Interviewer: What surface of the target does this binder cover?

Designer: A patch of strands and neighboring loops on the putative 3-methyladenine DNA glycosylase of Borreliella burgdorferi. Every structure and binding effect here is a computed prediction, not an experimental measurement.

Interviewer: The target sequence is: MDRYFFLQDATTVAKLLLGNLLIRKIDKEEIVTRIVETEAYMGITDSACHSYGGKITNRTSAMYRIGGYSYVYIIYGMHYMFNVVTADKNNPQAVLIRSVEPISPLLGEKSILTNGPGKLTKFLNIDLTFNKVDLIGNNELFLQRGLNLDFNIVCSKRININYAQESDINKLWRFYIKDNKFVSRR

The starting minibinder, 89 residues long, is: MEKFPVTLPTKSTSNEFSEEEQLELAREALKKIKKALGDVDDDLEVLESTPQAIAVKFKDKDGEEKIAELYFVQRPGEVRVFIPVRKLN

Structure prediction before any mutation:
């Protein structure tokens, strides 16, 4: 994917990332996964977004980079959240990758190792060393085109944003592949 | 489903593949996966192609129709081909 793909807004990128590959290279091996669930965070007007109100901190500064950069943060001292920054520089929108389908190594359909944002980063060994990285040029963690077969996309409310304003809680900015076994919540 | 990446040599450094290149890689990779496919017919029907992935329909040695999804990851001097195989209903 090129820079123009990531310059689109977070809702557009969140939908278009479904079915594409998230690949982690460790030593001589690729861990290959397919993105099946995403959430859009729409920047300074979105009360669920870390950049709400134009807030700039050391943590949120990653979001202000040009689309295609990563934003990784830790929650509860143990779970890494992997986001793809979208839109132009200084427009702090991002897409959270919530669930992936393992392609290699292949896991069973009942596996719970990749059906959540903290689980998938553990599976892919993503930590803070992958924060503020340009994903377009990275050889260790990158996005690649998958198949856009005629799967149905479900639009739903984002998860665990009860701190946000009700109007933002009600936005349908969580997207997932219908009937995929690796989606975290239906 | 049992699989592991198939590694094929290449002189190319591109990480994007034409449909013709993908079909050539798919034929070579599918031939290497004997247990899943037996003697693969070279007649692959393209269901979808993107610059780095292809879905093909073919018949195995028993005449049963199958769909293979092939994902291509470029390395220096080689291509890694990842193949989860599934049956048609």
């Amino acid at each position: 994917m090129d820079r123009y793909f990531f310059l689109q807004d977070a809702t557009t990128v969140a939908k278009l990332l479904l079915g594409n590959l998230l690949i982690r290279k460790i030593d001589k091996e690729e861990i290959v996964t397919r993105i099946v669930e995403t959430e859009a965070y729409m920047g300074i007007t979105d009360s669920a977004c870390h950049s709400y109100g134009g807030k700039i901190t050391n943590r949120t500064s990653a979001m202000y980079r040009i689309g295609g950069y990563s934003y990784v943060y830790i929650i509860y001292g143990m779970h890494y959240m992997f986001n793809v920054v979208t839109a132009d520089k200084n427009n702090p929108q991002a897409v959270l990758i919530r669930s992936v389908e393992p392609i290699s190594p292949l896991l069973g359909e009942k596996s719970i190792l990749t059906n959540g944002p903290g689980k998938l980063t553990k599976f892919l060994n993503i930590d803070l060393t992958f924060n503020k990285v340009d994903l377009i040029g990275n050889n260790e963690l990158f996005l690649q085109r998958g198949l856009n077969l005629d799967f149905n996309i479900v639009c739903s409310k984002r998860i665990n944003i009860n701190y946000a304003q009700e109007s933002d809680i009600n936005k349908l900015w969580r997207f997932y592949i219908k009937d995929n076994k690796f989606v975290s919540r239906r | 489903m049992e699989k592991f990446p198939v590694t094929l040599p290449t002189k190319s450094t591109s990480n994007e593949f034409s449909e013709e290149e993908q079909l050539e890689l798919a034929r070579e990779a599918l031939k290497k996966i004997k247990k899943a496919l037996g003697d693969v017919d070279d007649d692959l029907e393209v269901l979808e192609s993107t610059p780095q992935a292809i879905a093909v329909k073919f018949k195995d040695k028993d005449g049963e129709e199958k769909i293979a999804e092939l994902y291509f990851v470029q390395r220096p001097g080689e291509v890694r081909v990842f193949i989860p195989v599934r049956k048609l209903n």

That is our first parent sequence. Its E48 lies against target L147, N148 and L149, hydrogen bonding to the backbone of N148 and L149. Does E48V push affinity up or down?

Designer: Down, in the prediction. Valine only grazes L147 and N148, and its side chain cannot hydrogen bond, which probably explains the loss.

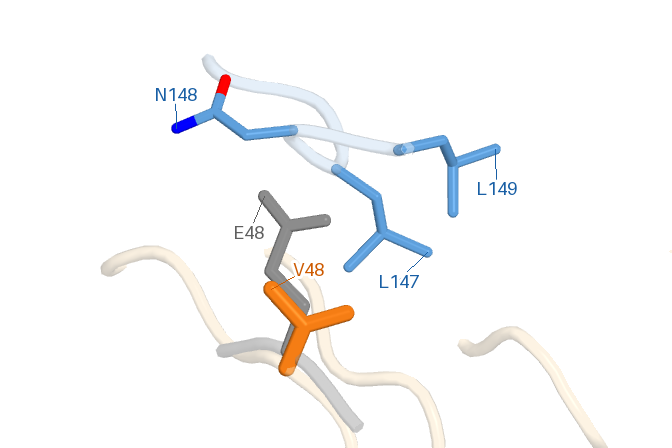
E48V beside target L147, N148 and L149, with the old side chain gray, the new one orange and target residues blue. Throughout, dashed lines are the polar contacts of just the one model drawn; a bond that most other predictions lack is treated as absent in the text.

Interviewer: What's the predicted effect of E48D, at the same loop?

Designer: Neutral. Aspartate is shorter but keeps glutamate's packing and backbone hydrogen bonds, so either length seems to fit.

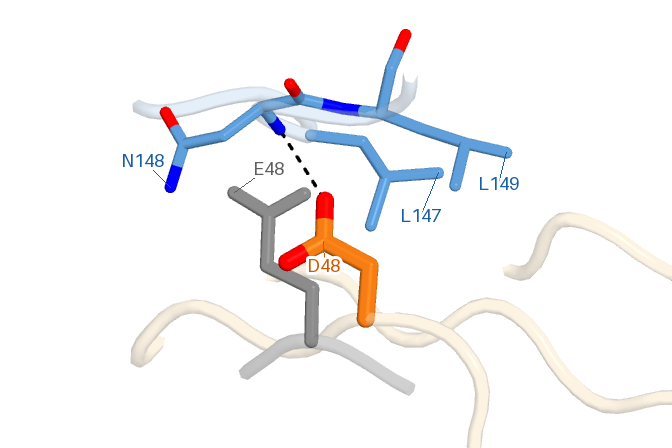
E48D beside target L147, N148 and L149.

Interviewer: What's the verdict on replacing that glutamate with a ring, E48F?

Designer: Unfavorable: weaker predicted binding. Phenylalanine contacts only target L149. The hydrogen bonds disappear, as does binder T50's bond to the target G146 backbone. Bulk apparently cannot replace them.

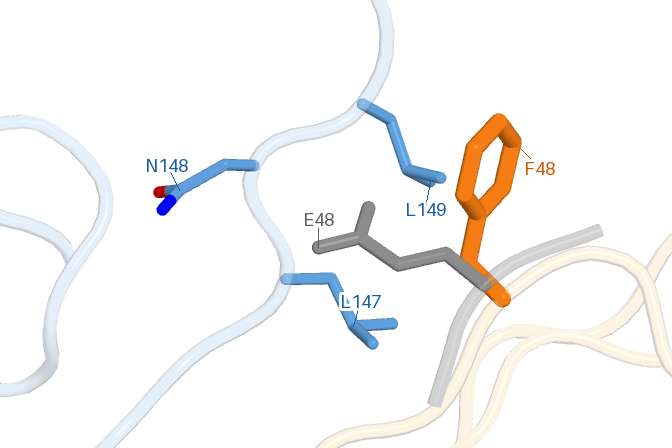
E48F beside target L147, N148 and L149.

Interviewer: Binder A53 sits against target G146 and L147, while binder R80 forms salt bridges with target E29 and E30. What happens with A53Q/R80Y?

Designer: Predicted binding decreases sharply. This design cannot be placed reliably on the target, so there are no contacts to interpret. Glutamine may crowd the loop, and tyrosine lacks arginine's charge, but neither can be singled out.

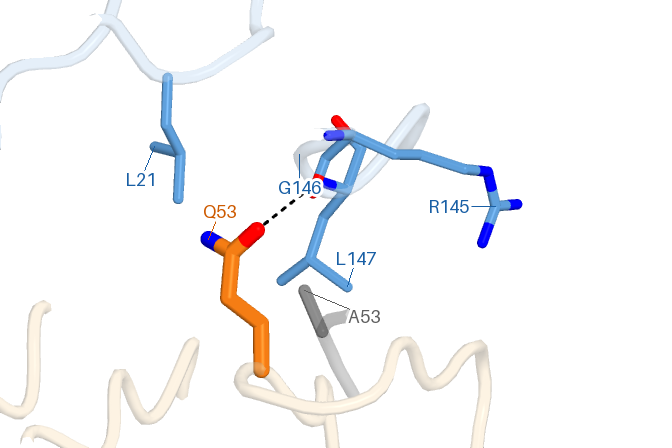
A53Q beside target L21, R145, G146 and L147.

Interviewer: Back to the glutamate that bonds to the loop backbone. Does E48N move affinity up or down?

Designer: Neither direction, the prediction suggests. Asparagine contacts only target N148, still bonding to its backbone. That bond seems to matter more than a negative charge.

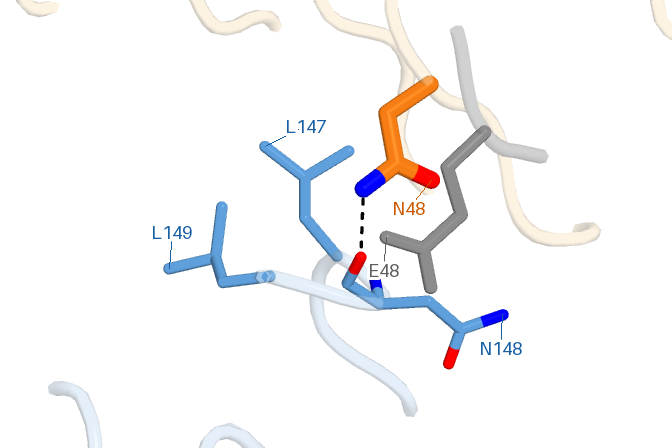
E48N beside target L147, N148 and L149.

Interviewer: Binder Y71 rests on target L21, I103 and L147. What's the effect of Y71F?

Designer: Neutral, as modelled. Phenylalanine keeps those contacts and adds target G146. The hydroxyl looks dispensable on this hydrophobic patch.

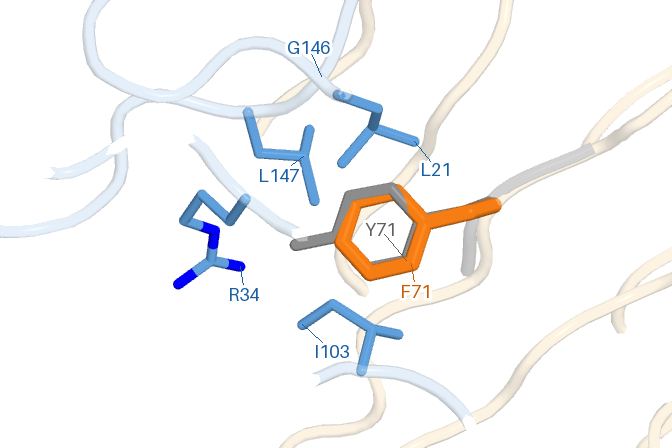
Y71F among target L21, R34, I103, G146 and L147.

Interviewer: Binder A55, in the same strand as A53, just brushes target L147 and L149. Your verdict on A55Y?

Designer: Unfavorable: much weaker predicted binding. Tyrosine presses against both leucines, but binder E48 and T50 lose their bonds to the backbone of target L149 and G146, respectively. The large ring probably disturbs the fit along that loop.

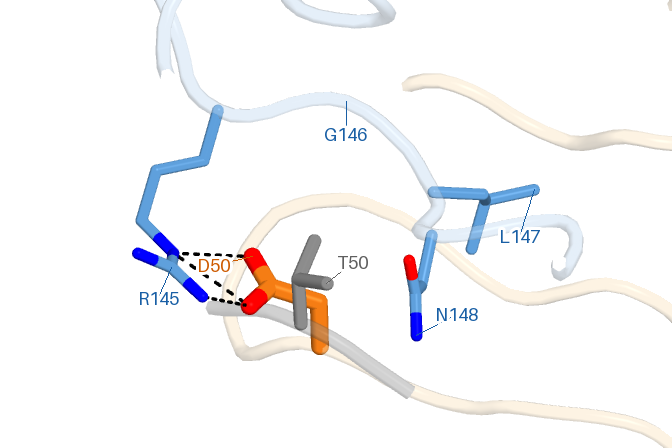
T50D beside target R145, G146, L147 and N148.

Interviewer: Binder F72 hydrogen bonds to target Q144 through its own backbone. And there is also T50D/R80N, which precedes A55Y in the series and changes the partners of target G146 and of E29 and E30. What happens with that pair?

Designer: Predicted binding decreases. D50 forms a salt bridge with target R145 in place of the G146 backbone bond, and binder Q52 loses its bond to R145's backbone. N80 offers only a hydrogen bond to target E30. Either mutation could be responsible, though the loss is smaller than with A55Y.

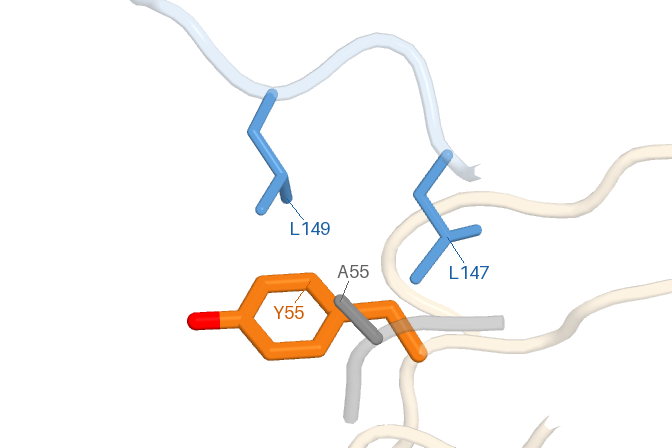
A55Y beside target L147 and L149.

Interviewer: Then does F72Y push affinity up or down?

Designer: Neither, by the prediction. The bond to target Q144 remains, as expected for a contact made by the backbone. The starting design is still the parent sequence.

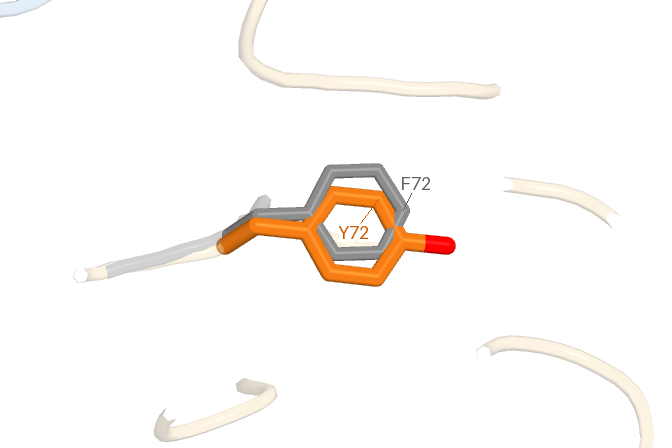
F72Y, with no target residue close enough to show.

Interviewer: Binder P51, in a loop, leans on target R145, and Y71 covers the hydrophobic patch. What's the effect of P51T/Y71F?

Designer: Slightly positive in the prediction, and this becomes the parent sequence. T51 hardly reaches R145, F71 again adds target G146, and binder E69 gains a salt bridge with target R34. Y71F alone is neutral even with that bridge, which points to P51T or the combination. The contacts don't explain why.

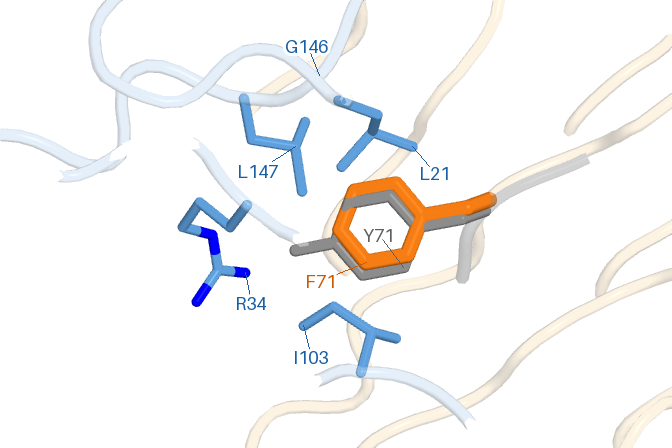
Y71F among target L21, R34, I103, G146 and L147.

Interviewer: Binder E2 has no lasting target contact, and Q74 only skims target K25. What's the verdict on E2K/Q74L?

Designer: Favorable: slightly stronger predicted binding, so both carry forward. Neither position gains contacts. Binder R75 and R80 rearrange around target D27 and K28, and R80 loses its bridge to target E29. No clear cause emerges.

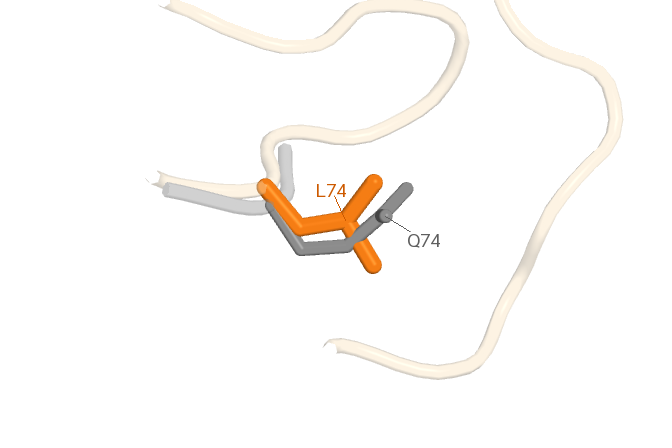
Q74L, with no target residue close enough to show.

Interviewer: Binder E48 still bonds to the backbone of target N148 and L149. What happens to binding with E48Q?

Designer: It is predicted to increase slightly, and Q48 joins the parent sequence. Glutamine lies along target L147, N148 and L149, giving up the L149 bond but bonding to both the backbone and side chain of N148. An amide can donate as well as accept hydrogen bonds, and glutamine's extra reach may explain why it helps where asparagine does not.

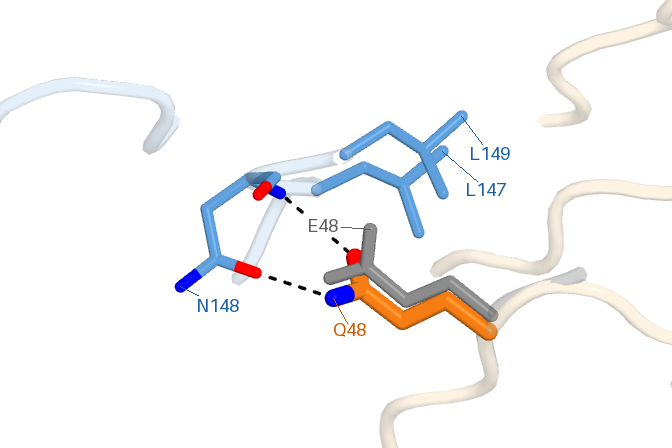
E48Q beside target L147, N148 and L149.

Interviewer: Binder R86 makes only glancing contact with target L149. The effect of R86V?

Designer: Neutral, as computed, so R86 stays. Valine makes no persistent target contact, suggesting that this position is peripheral.

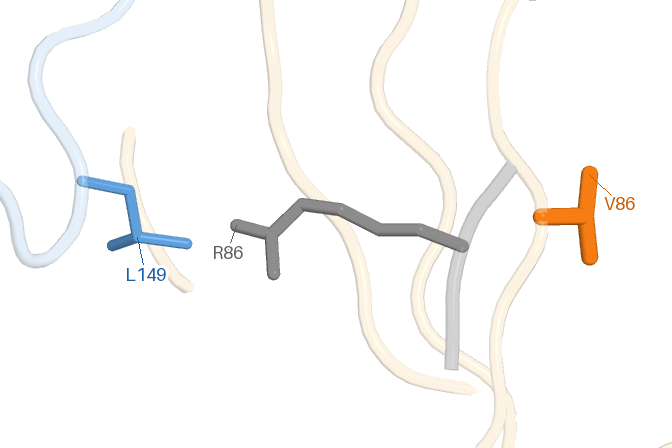
R86V near target L149.

Interviewer: Binder P5, in the first strand, has no regular partner on the target. What's the verdict on P5V?

Designer: Favorable: stronger predicted binding, making this the parent sequence. Valine itself only grazes target S104, but binder K3 now bonds to the backbone of target P102 and lies against I103 and L106. Proline restricts the backbone and lacks an amide hydrogen, so replacing it may let the strand settle against the target.

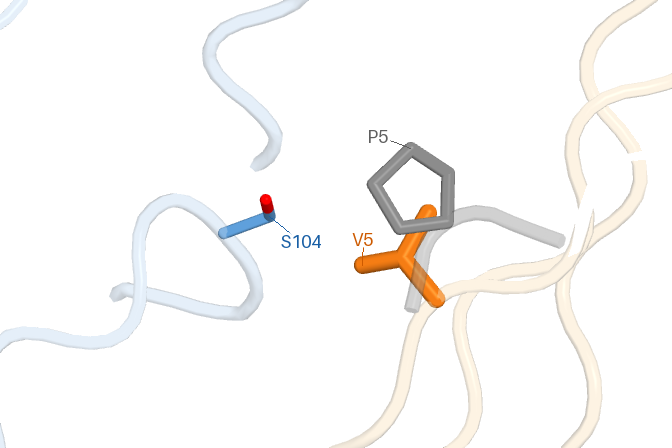
P5V near target S104.

Interviewer: Binder Q48 bonds to target N148, binder E69 forms a salt bridge with target R34, and both touch target L147. What happens with Q48E/E69Y?

Designer: Predicted binding decreases, and the parent sequence stands. E48 regains the L149 backbone bond but loses the bond to N148's side chain. Y69 keeps the L147 contact without the salt bridge. Undoing E48Q probably costs a little and losing the bridge may add to that, but this design doesn't separate them.

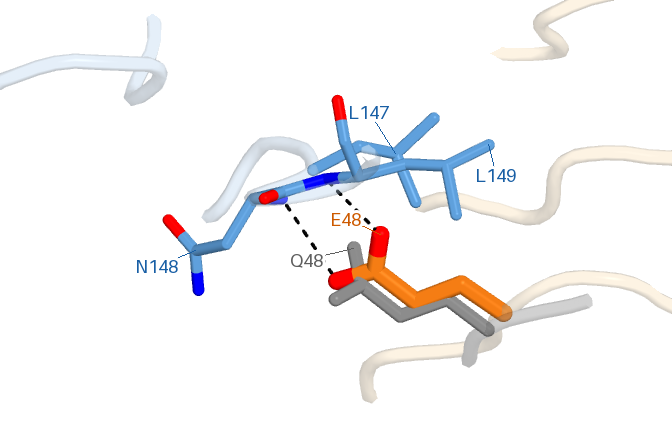
Q48E beside target L147, N148 and L149.

Interviewer: Which design ranks best overall?

Designer: The one carrying E2K/P5V/E48Q/P51T/Y71F/Q74L. It is predicted to bind far better than the start, with a confidently modelled interface. Its sequence is: MKKFVVTLPTKSTSNEFSEEEQLELAREALKKIKKALGDVDDDLEVLQSTTQAIAVKFKDKDGEEKIAELFFVLRPGEVRVFIPVRKLN

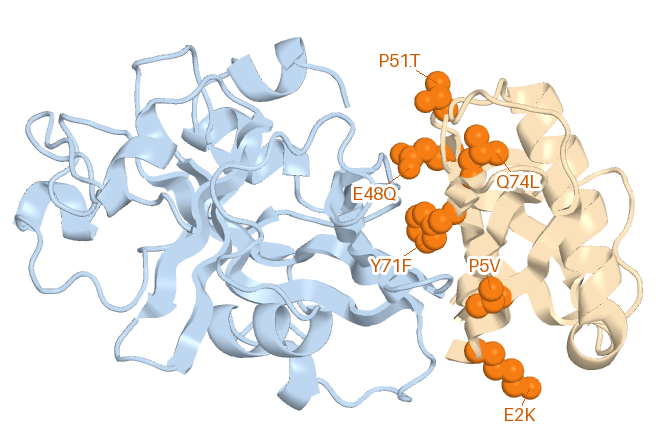
The final complex, with the target pale blue, the binder pale orange and side chains that differ from the start as orange spheres.

Interviewer: So what does this target want from a binder?

Designer: The predictions favor a close fit along target Q144 to L149, with hydrogen bonds from binder Q52, the backbone of F72 and a polar side chain at 48, where glutamine has a slight edge. They favor keeping alanine at binder 55, and perhaps at 53. Either phenylalanine or tyrosine at 71 covers target L21 and L147, and valine rather than proline at 5 seems to help binder K3 reach the target.

The best design also pairs binder E69 with target R34, and binder R75 and R80 with target E30, while binder F82 and P84 cover target V32, S104 and I103, though none of these is varied alone. The predictions argue against hydrophobic side chains at 48 and bulk at 55 and, less certainly, against giving up the charges at 69 and 80.